The target is a nuclear transport factor 2 family protein: MGRNTETLQRFLALIESGAIEEALRLMDPEVVIHEAESLPYSGDFHGPEGFIRLAETVFGLATLSLSDVRLLEDGDTVISRSKAKFTARATGRVLETEVVELYTFRDARIIEIDAFYKDTHAVVEILRP

The starting binder is a nanobody, numbered sequentially along its chain: QVQLQESGGGLVQAGGSLRLSCKASGITLSRFTTTWYRQAPGKERELVALITIFGGTKTVDSVKGRFTISRDNVQNTVYLEMNNLKPEDTAVYYCNADGWLTDPNYWGQGTQVTVSS

Folding the sequences together gives this model.
């Protein structure tokens, strides 16, 4: 298991436990998170503070849980494939889908997260009021 | 054992104020998103306000400017301060806590708010 895979596992565990400030320390100060353009939380989010803004936006719309997380490492990139369960706060509707995220590392810190959804349209529709 | 306990509901005249409390045991609310929902008789449960683990807040348009959500980490309690209450605010108010990447979430038993004209 590579160093970057171990770092990502620690990052995800810290997030799951609610130890968010500790998780942010595994990010490069210049990190960028890319979200799909059709989503209500679309765009690029810069720095650890941008990650917090993204999380607050997503949590304002839905709950989210991940399961069956599988990690593949290739060079400076760790690919995360997981099942994702969204529950829309406005309607209580549930969507179960899959997400792939590409985590790029520099100096053992996350410098880029690129998020891809198996069905971006379904995510857009579940989050519609 | 996790428990959310709402309190502070009651009967109030239109234009009045109430402060609801959601006190948690078995979990630390600063590690969760805490949401107030309400349900009037014959209606679906609706979101009212939430406070995130980072302290960001959101309120729905129908109560914006009248209701304020806040959290006291020392008391492990989330509050809903309700001002200028209207008869349409009459409902059972529920506290809910959920974390990122966690399932299931937690619910309180609810507290009745009745606003008379």
């Amino acid at each position: 298991m590579g160093r970057n895979t171990e770092t990502l596992q620690r990052f995800l565990a810290l997030i799951e436990s609610g130890a968010i400030e500790e998780a942010l320390r595994l990010m490069d100060p210049e990190v960028v998170i890319h979200e799909a353009e059709s989503l209500p939380y679309s765009g690029d989010f810069h720095g650890p503070e941008g990650f917090i803004r993204l999380a607050e936006t997503v949590f304002g719309l839905a709950t989210l849980s991940l399961s069956d997380v599988r990690l593949l490492e290739d060079g400076d990139t760790v690919i995360s494939r997981s099942k994702a369960k969204f529950t829309a706060r406005a309607t209580g509707r549930v969507l179960e889908t899959e997400v792939v995220e590409l985590y790029t590392f520099r100096d053992a810190r996350i410098i880029e997260i690129d998020a891809f959804y198996k069905d971006t349209h379904a995510v857009v529709e579940i989050l519609r009021p | 054992q996790v428990q959310l306990q709402e309190s502070g509901g009651g009967l109030v005249q239109a234009g009045g104020s109430l402060r609801l409390s959601c006190k948690a045991s078995g979990i630390t609310l600063s590690r969760f998103t805490t949401t107030w929902y309400r349900q009037a008789p014959g209606k679906e449960r609706e979101l009212v306000a939430l406070i995130t683990i980072f302290g960001g807040t959101k309120t729905v348009d129908s109560v914006k400017g009248r209701f304020t959500i806040s959290r006291d980490n020392v008391q492990n309690t989330v509050y809903l301060e309700m001002n200028n209450l209207k008869p349409e605010d009459t409902a059972v108010y529920y506290c809910n806590a959920d974390g990122w990447l966690t399932d299931p979430n937690y619910w309180g038993q609810g507290t009745q708010v009745t606003v008379s004209s």

All structures and binding effects described here are computed, not measured.

## Step 1: I53V+W100A+T102S+D103E

Binder Trp100 initially rests against target Ile15, Ala55, Phe59 and Leu64, while binder Ile53, Thr102 and Asp103 make only glancing contacts. With these changes, the target is predicted to find the nanobody a tighter partner, and the variant becomes the current lead.

Binder Val53 meets target Gly18 and Ile20, and Ala100 keeps target Ile15 and Phe59. Binder Ser102 lies against target Glu16, Glu103 hydrogen-bonds to target Ser65, and Leu101 gains a backbone hydrogen bond with target Leu66. Removing the bulky indole may let CDR3 pair more closely with this target strand, although no change is tested alone.

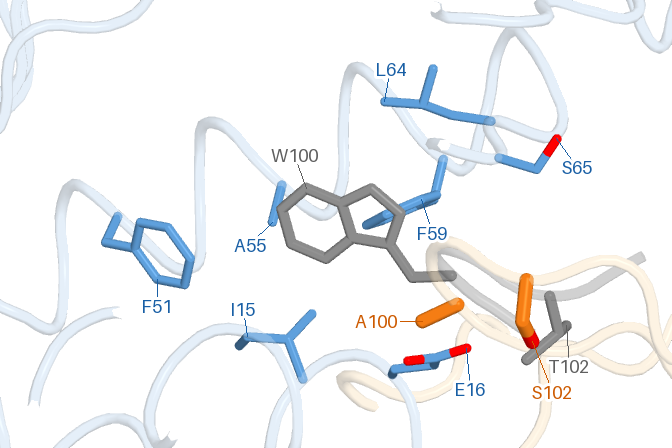
W100A and T102S, with old side chains in gray and new ones in orange, near target Ile15, Glu16 and Phe59 in blue. Here and below, any dashes link polar atoms that lie close in one sampled model; the text goes by what most predictions agree on, which may be fewer bonds.

## Step 2: R31N+T52S+L101Y

Binder Arg31 hydrogen-bonds to the backbone of target Ser17, Thr52 grazes target Glu56, and Leu101 sits among target Ile15, Phe59, Leu64 and Leu66. The variant is dropped, with far worse predicted binding. No reliable pose emerges. Tyrosine may crowd the hydrophobic site, and asparagine may be too short to reach the target backbone.

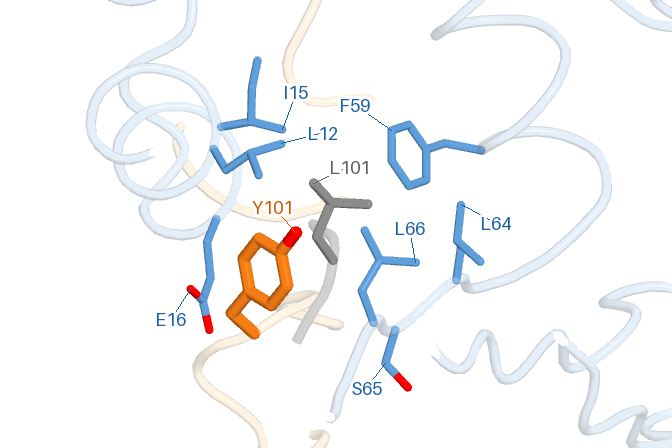
L101Y, overlaid on the earlier pose, near target Ile15, Phe59, Leu64 and Leu66.

## Step 3: R31M

Besides its bond to target Ser17, binder Arg31 in CDR1 lies along target Gly18 and Ala19. The R31M variant is expected to bind far more weakly than the current lead and is discarded. Its placement is uncertain, but methionine is long and cannot donate a side-chain hydrogen bond, which suggests that arginine's charged tip matters.

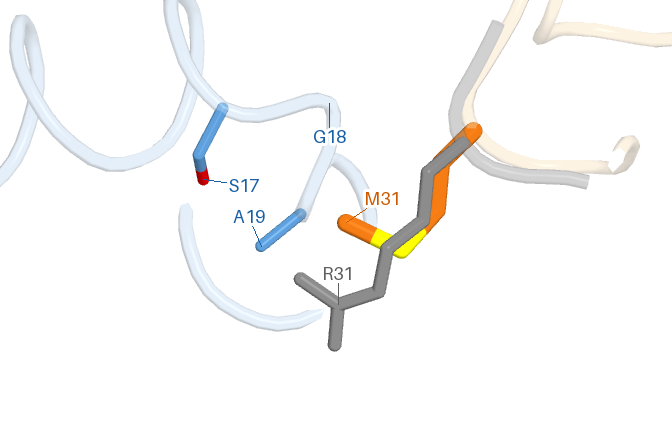
R31M beside target Ser17, Gly18 and Ala19.

## Step 4: S102D

Binder Ser102 in CDR3 touches target Glu16. Variant S102D is modelled as a severely compromised binder and is not kept. No dependable complex is obtained, though repulsion between the new carboxylate and target Glu16 is a plausible cause.

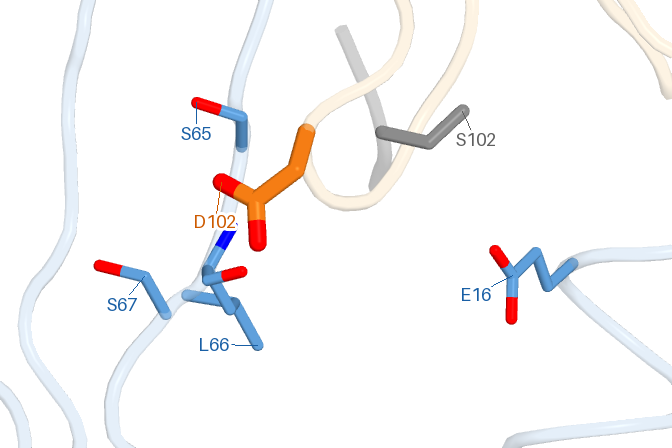
S102D near target Glu16, Ser65 and Leu66.

## Step 5: G99R

Binder Gly99 in CDR3 has no consistent contact with the target. With arginine here, the target is predicted to find a much tighter partner, which becomes the current lead.

Binder Arg99 only brushes target Glu16, Ser17 and Leu64, while binder Phe54 gains contact with target Ile15. A positive charge near the glutamate, or a stiffer loop, may help, but these light contacts do not fully explain so large a gain.

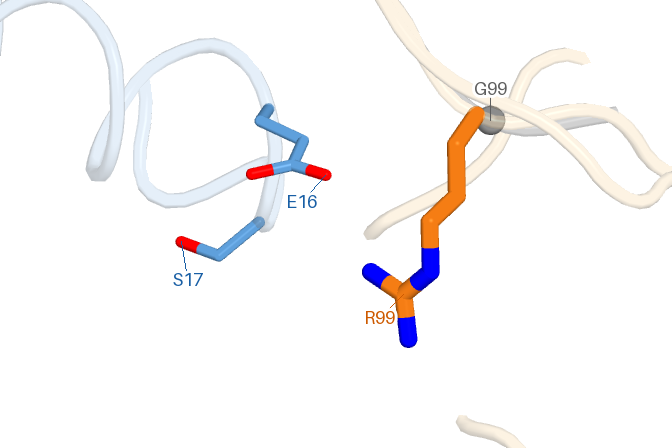
G99R beside target Glu16 and Ser17.

## Step 6: T52D+R99H+L101D+S102H

Binder Thr52 lies near target Glu56, Arg99 skims target Glu16, Ser102 hydrogen-bonds to that same Glu16, and Leu101 occupies the hydrophobic site. The variant is rejected, as it is computed to bind far worse. It has no credible pose. Burying aspartate in place of leucine is probably costly, as is putting another near target Glu56.

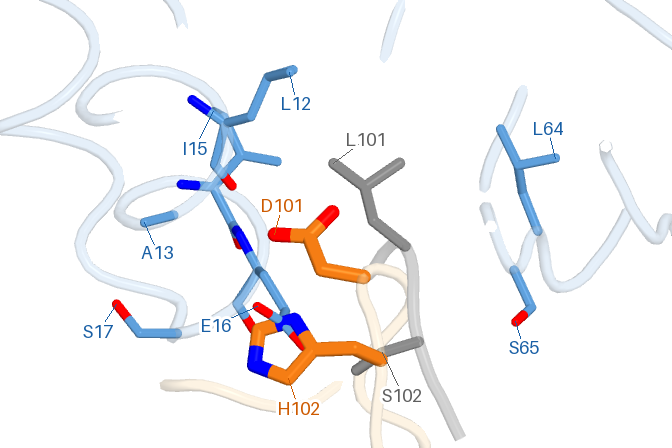
L101D and S102H, overlaid on the earlier pose, near target Ile15, Glu16 and Leu64.

## Step 7: F32L+T52S+P104A

Binder Phe32 and Pro104 make no lasting target contact, and Thr52 lightly touches target Glu56, Phe59 and Gly60. The variant is expected to bind more strongly than the current lead and replaces it.

Binder Leu32 and Ala104 stay off the target, and Ser52 only grazes target Glu56. Binder Glu103 regains a hydrogen bond to target Ser65, while Ala100 loses target Ile15 and Ser102 loses its bond to target Glu16. These contacts do not explain the gain, which might reflect loop shape.

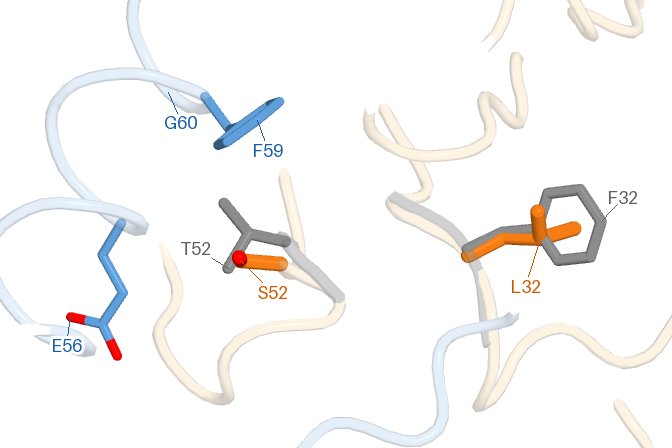
T52S and F32L, with target Glu56, Phe59 and Gly60.

## Step 8: S30D+A100Y+S102G+E103Y

Binder Ser30 skims target Gly18, Ala100 meets target Phe59, and Ser102 meets target Glu16. Binder Glu103 bonds to target Ser65 and forms a salt bridge with target Lys85. The variant is modelled as a much poorer binder and is set aside.

Binder Tyr100 reaches target Ile15 and Ala55, and Gly102 pairs with the backbone of target Leu64. However, binder Tyr103 keeps neither polar interaction, and Phe54 loses target Ile15. Such losses may outweigh the added aromatic packing.

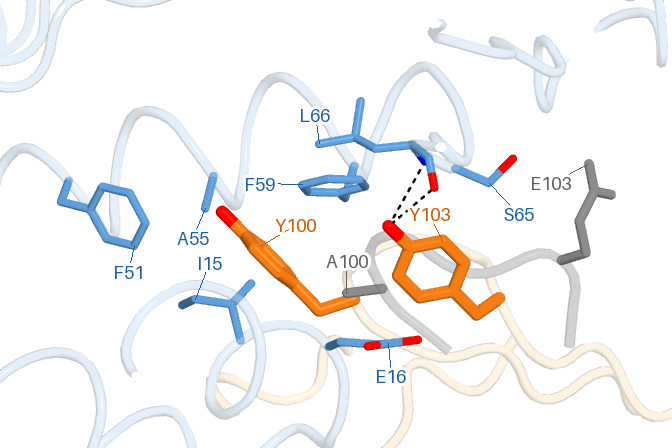
A100Y and E103Y near target Ile15, Ala55, Phe59 and Ser65.

## Step 9: R31P+F54L+S102L

Binder Arg31 holds the target's Ser17 backbone, Ser102 touches target Glu16, and Phe54 nestles among target Ile15, Ile20, Ile52, Ala55 and Phe59. These changes are predicted to give the target a far looser partner, so the current lead stands. No convincing pose is found. Proline cannot supply arginine's hydrogen bond, and leucine may underfill the phenyl ring's site.

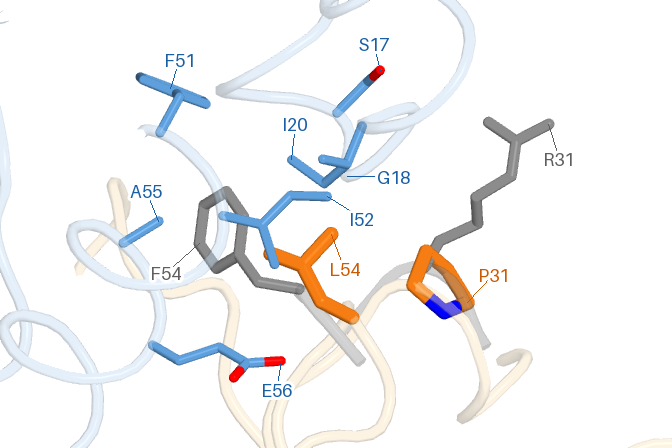
F54L and R31P near target Ser17, Gly18, Ile20 and Ile52.

## Step 10: F54K+D98N+S102A+E103D

Binder Phe54 covers nonpolar surface and Ser102 adjoins target Glu16, while binder Asp98 and Glu103 form salt bridges with target Arg89 and Lys85, respectively. The variant is dropped for far worse predicted binding. Its position is unresolved, but lysine in a hydrophobic site and the loss of Asp98's charge are both likely liabilities.

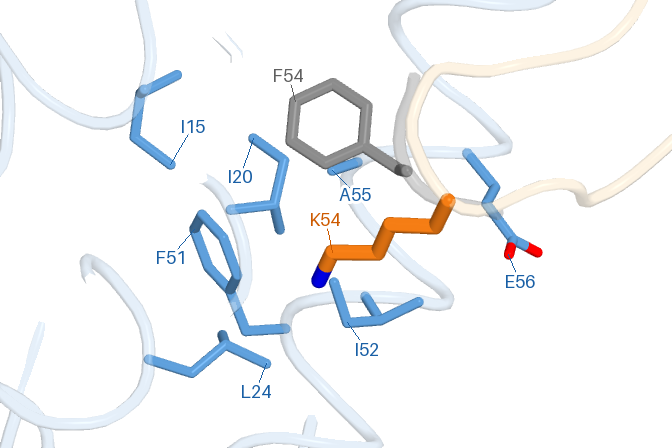
F54K, overlaid on the earlier pose, among target Ile15, Ile20, Ile52 and Ala55.

## Step 11: S52K+G56V+K58S+A100F

Binder Ser52 brushes target Glu56, to which the backbone of binder Gly56 hydrogen-bonds. Binder Lys58 bonds to the backbone of target Gly60, and Ala100 touches target Phe59. Much weaker binding is expected, and the current lead is retained. No trustworthy pose results. Disrupted CDR2 hydrogen bonds or crowding by the new phenyl ring could be responsible.

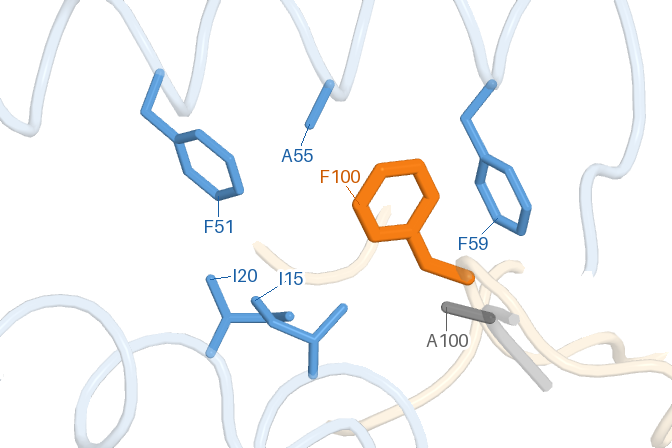
A100F near target Ile15, Ala55 and Phe59.

## Step 12: L50Q+R99H+L101M+E103Y

Binder Leu50 rests on target Gly60 and Arg89, and Arg99 now bonds to the backbone of target Glu16. Binder Leu101 and Glu103 grip the target strand from Leu64 to Leu66. The variant is computed to be a badly compromised binder and is discarded. Without a reliable pose, altered leucine packing cannot be separated from the loss of charged side chains.

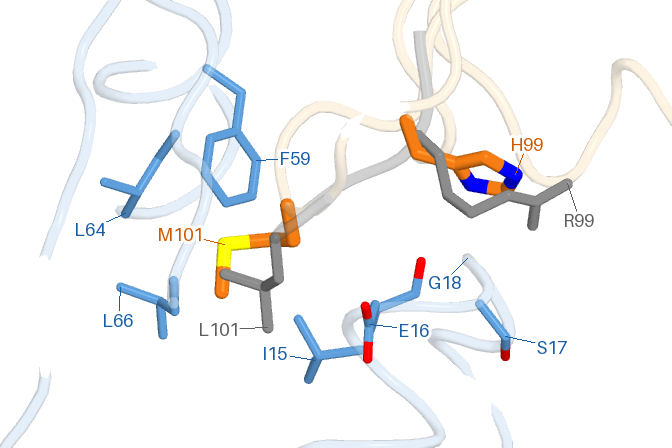
L101M and R99H near target Ile15, Glu16, Phe59 and Leu64.

## Step 13: F54Y+S102G+E103S

Binder Phe54 occupies its hydrophobic patch, Ser102 touches target Glu16, and Glu103 engages target Ser65 and Lys85. The target is predicted to find this variant a much looser partner, and it is not carried forward.

Binder Tyr54 trades target Ile15 and Phe59 for Glu56, and binder Ser103 loses steady contact. Binder Gly102 gains a backbone bond with target Leu64, but binder Arg31 and Thr35 lose their hydrogen bonds to target Ser17 and Arg89. A displaced ring and the missing salt bridge may both contribute.

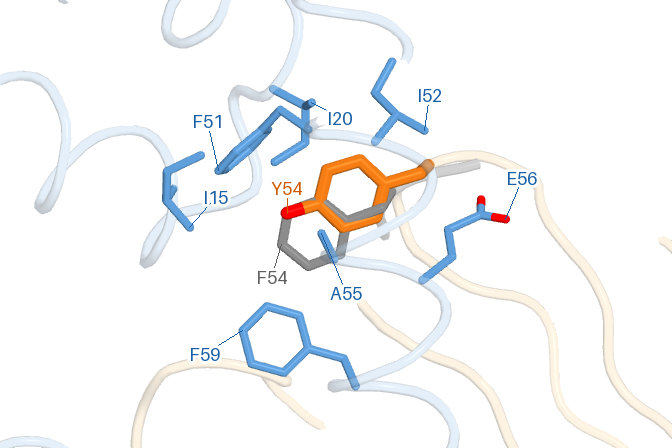
F54Y among target Ile20, Ile52, Ala55 and Glu56.

## Step 14: T33V+L50E+G55K+L101S

Binder Thr33 and Gly55 graze target Arg89 and Glu56, respectively. Binder Leu50 lies against target Gly60 and Arg89, and Leu101 fills its nonpolar site. The variant is rejected, with far poorer computed binding. Its pose is undetermined, but making both leucines polar probably sacrifices hydrophobic packing.

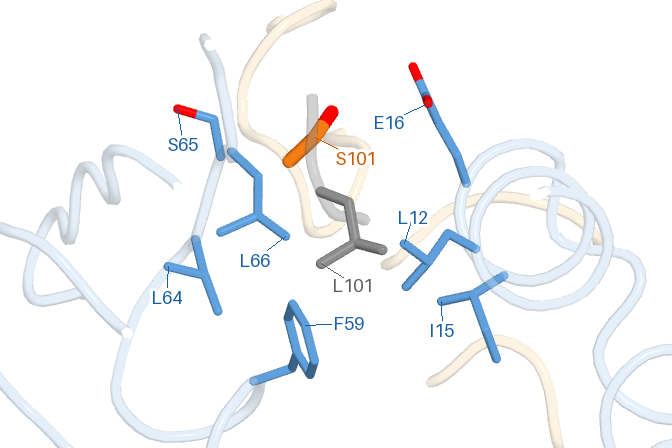
L101S, overlaid on the earlier pose, near target Ile15, Phe59, Leu64 and Leu66.

## Step 15: G56K

Binder Gly56 hydrogen-bonds through its backbone to target Glu56. The G56K variant is expected to bind more weakly than the current lead, which stays in place.

The lysine lies against target Glu56 without that bond. Binder Val53 loses target Gly18, and Phe54 loses target Ile15 and Ala55. A side chain here appears to shift CDR2, offsetting any charge attraction.

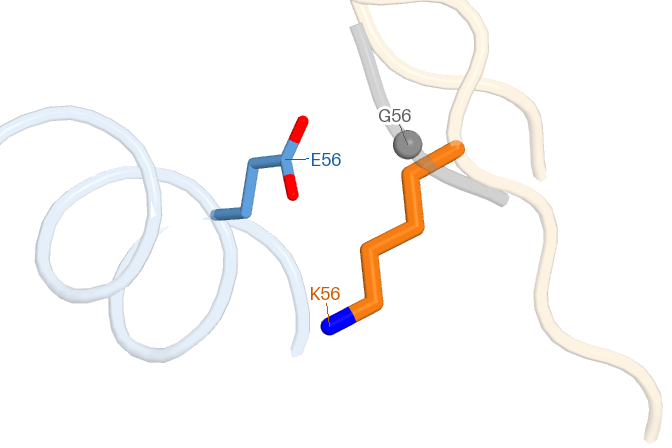
G56K beside target Glu56.

## Step 16: L50M+G55D+G56I+L101H

Binder Leu50 contacts target Gly60 and Arg89, binder Gly55 and Gly56 adjoin target Glu56, and binder Leu101 sits against the target strand. The variant is modelled as a greatly weakened binder and is dropped. No clear pose emerges. Replacing both glycines may distort CDR2, and histidine may be too polar for the leucine's site.

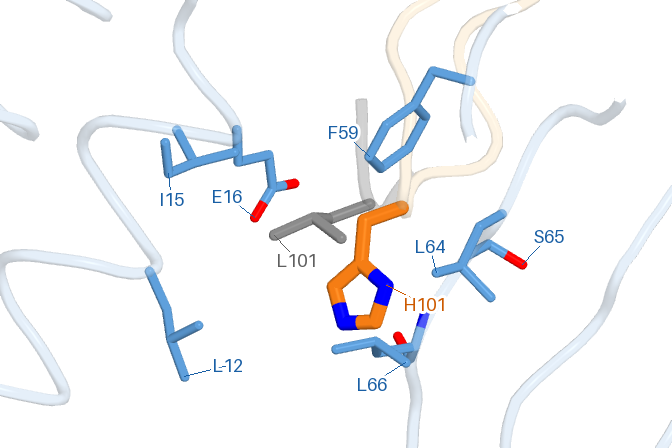
L101H, overlaid on the earlier pose, near target Ile15, Phe59, Leu64 and Leu66.

## What the predictions favor

The best design comes from step 7, carries F32L+T52S+I53V+G99R+W100A+T102S+D103E+P104A, and is predicted to bind far better than the start: QVQLQESGGGLVQAGGSLRLSCKASGITLSRLTTTWYRQAPGKERELVALISVFGGTKTVDSVKGRFTISRDNVQNTVYLEMNNLKPEDTAVYYCNADRALSEANYWGQGTQVTVSS

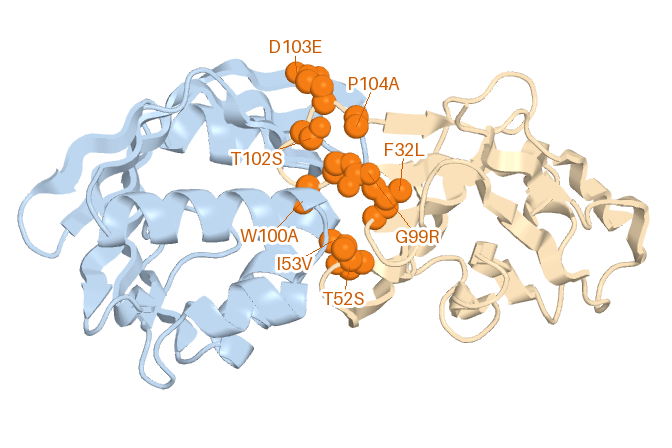
The final complex, with the target in pale blue, the binder in pale orange and side chains that differ from the start as orange spheres.

The predictions favor a hydrophobic core of binder Phe54 and Leu101 against target Ile15 and Phe59, with the leucine's backbone paired to target Leu64 and Leu66. Compact binder Val53 and Ala100 flank it. Around this core, binder Thr35 and Asp98 engage target Arg89, Lys58 reaches target Gly60, and Glu103 engages target Ser65 and Lys85. These preferences rest on modelled contacts and combined changes.

Single changes give firmer support for arginine at binder positions 31 and 99, glycine at 56, and serine over aspartate at 102. The predictions argue against an acid beside target Glu16 and, less directly, against polar replacements in the core or removal of the salt bridges.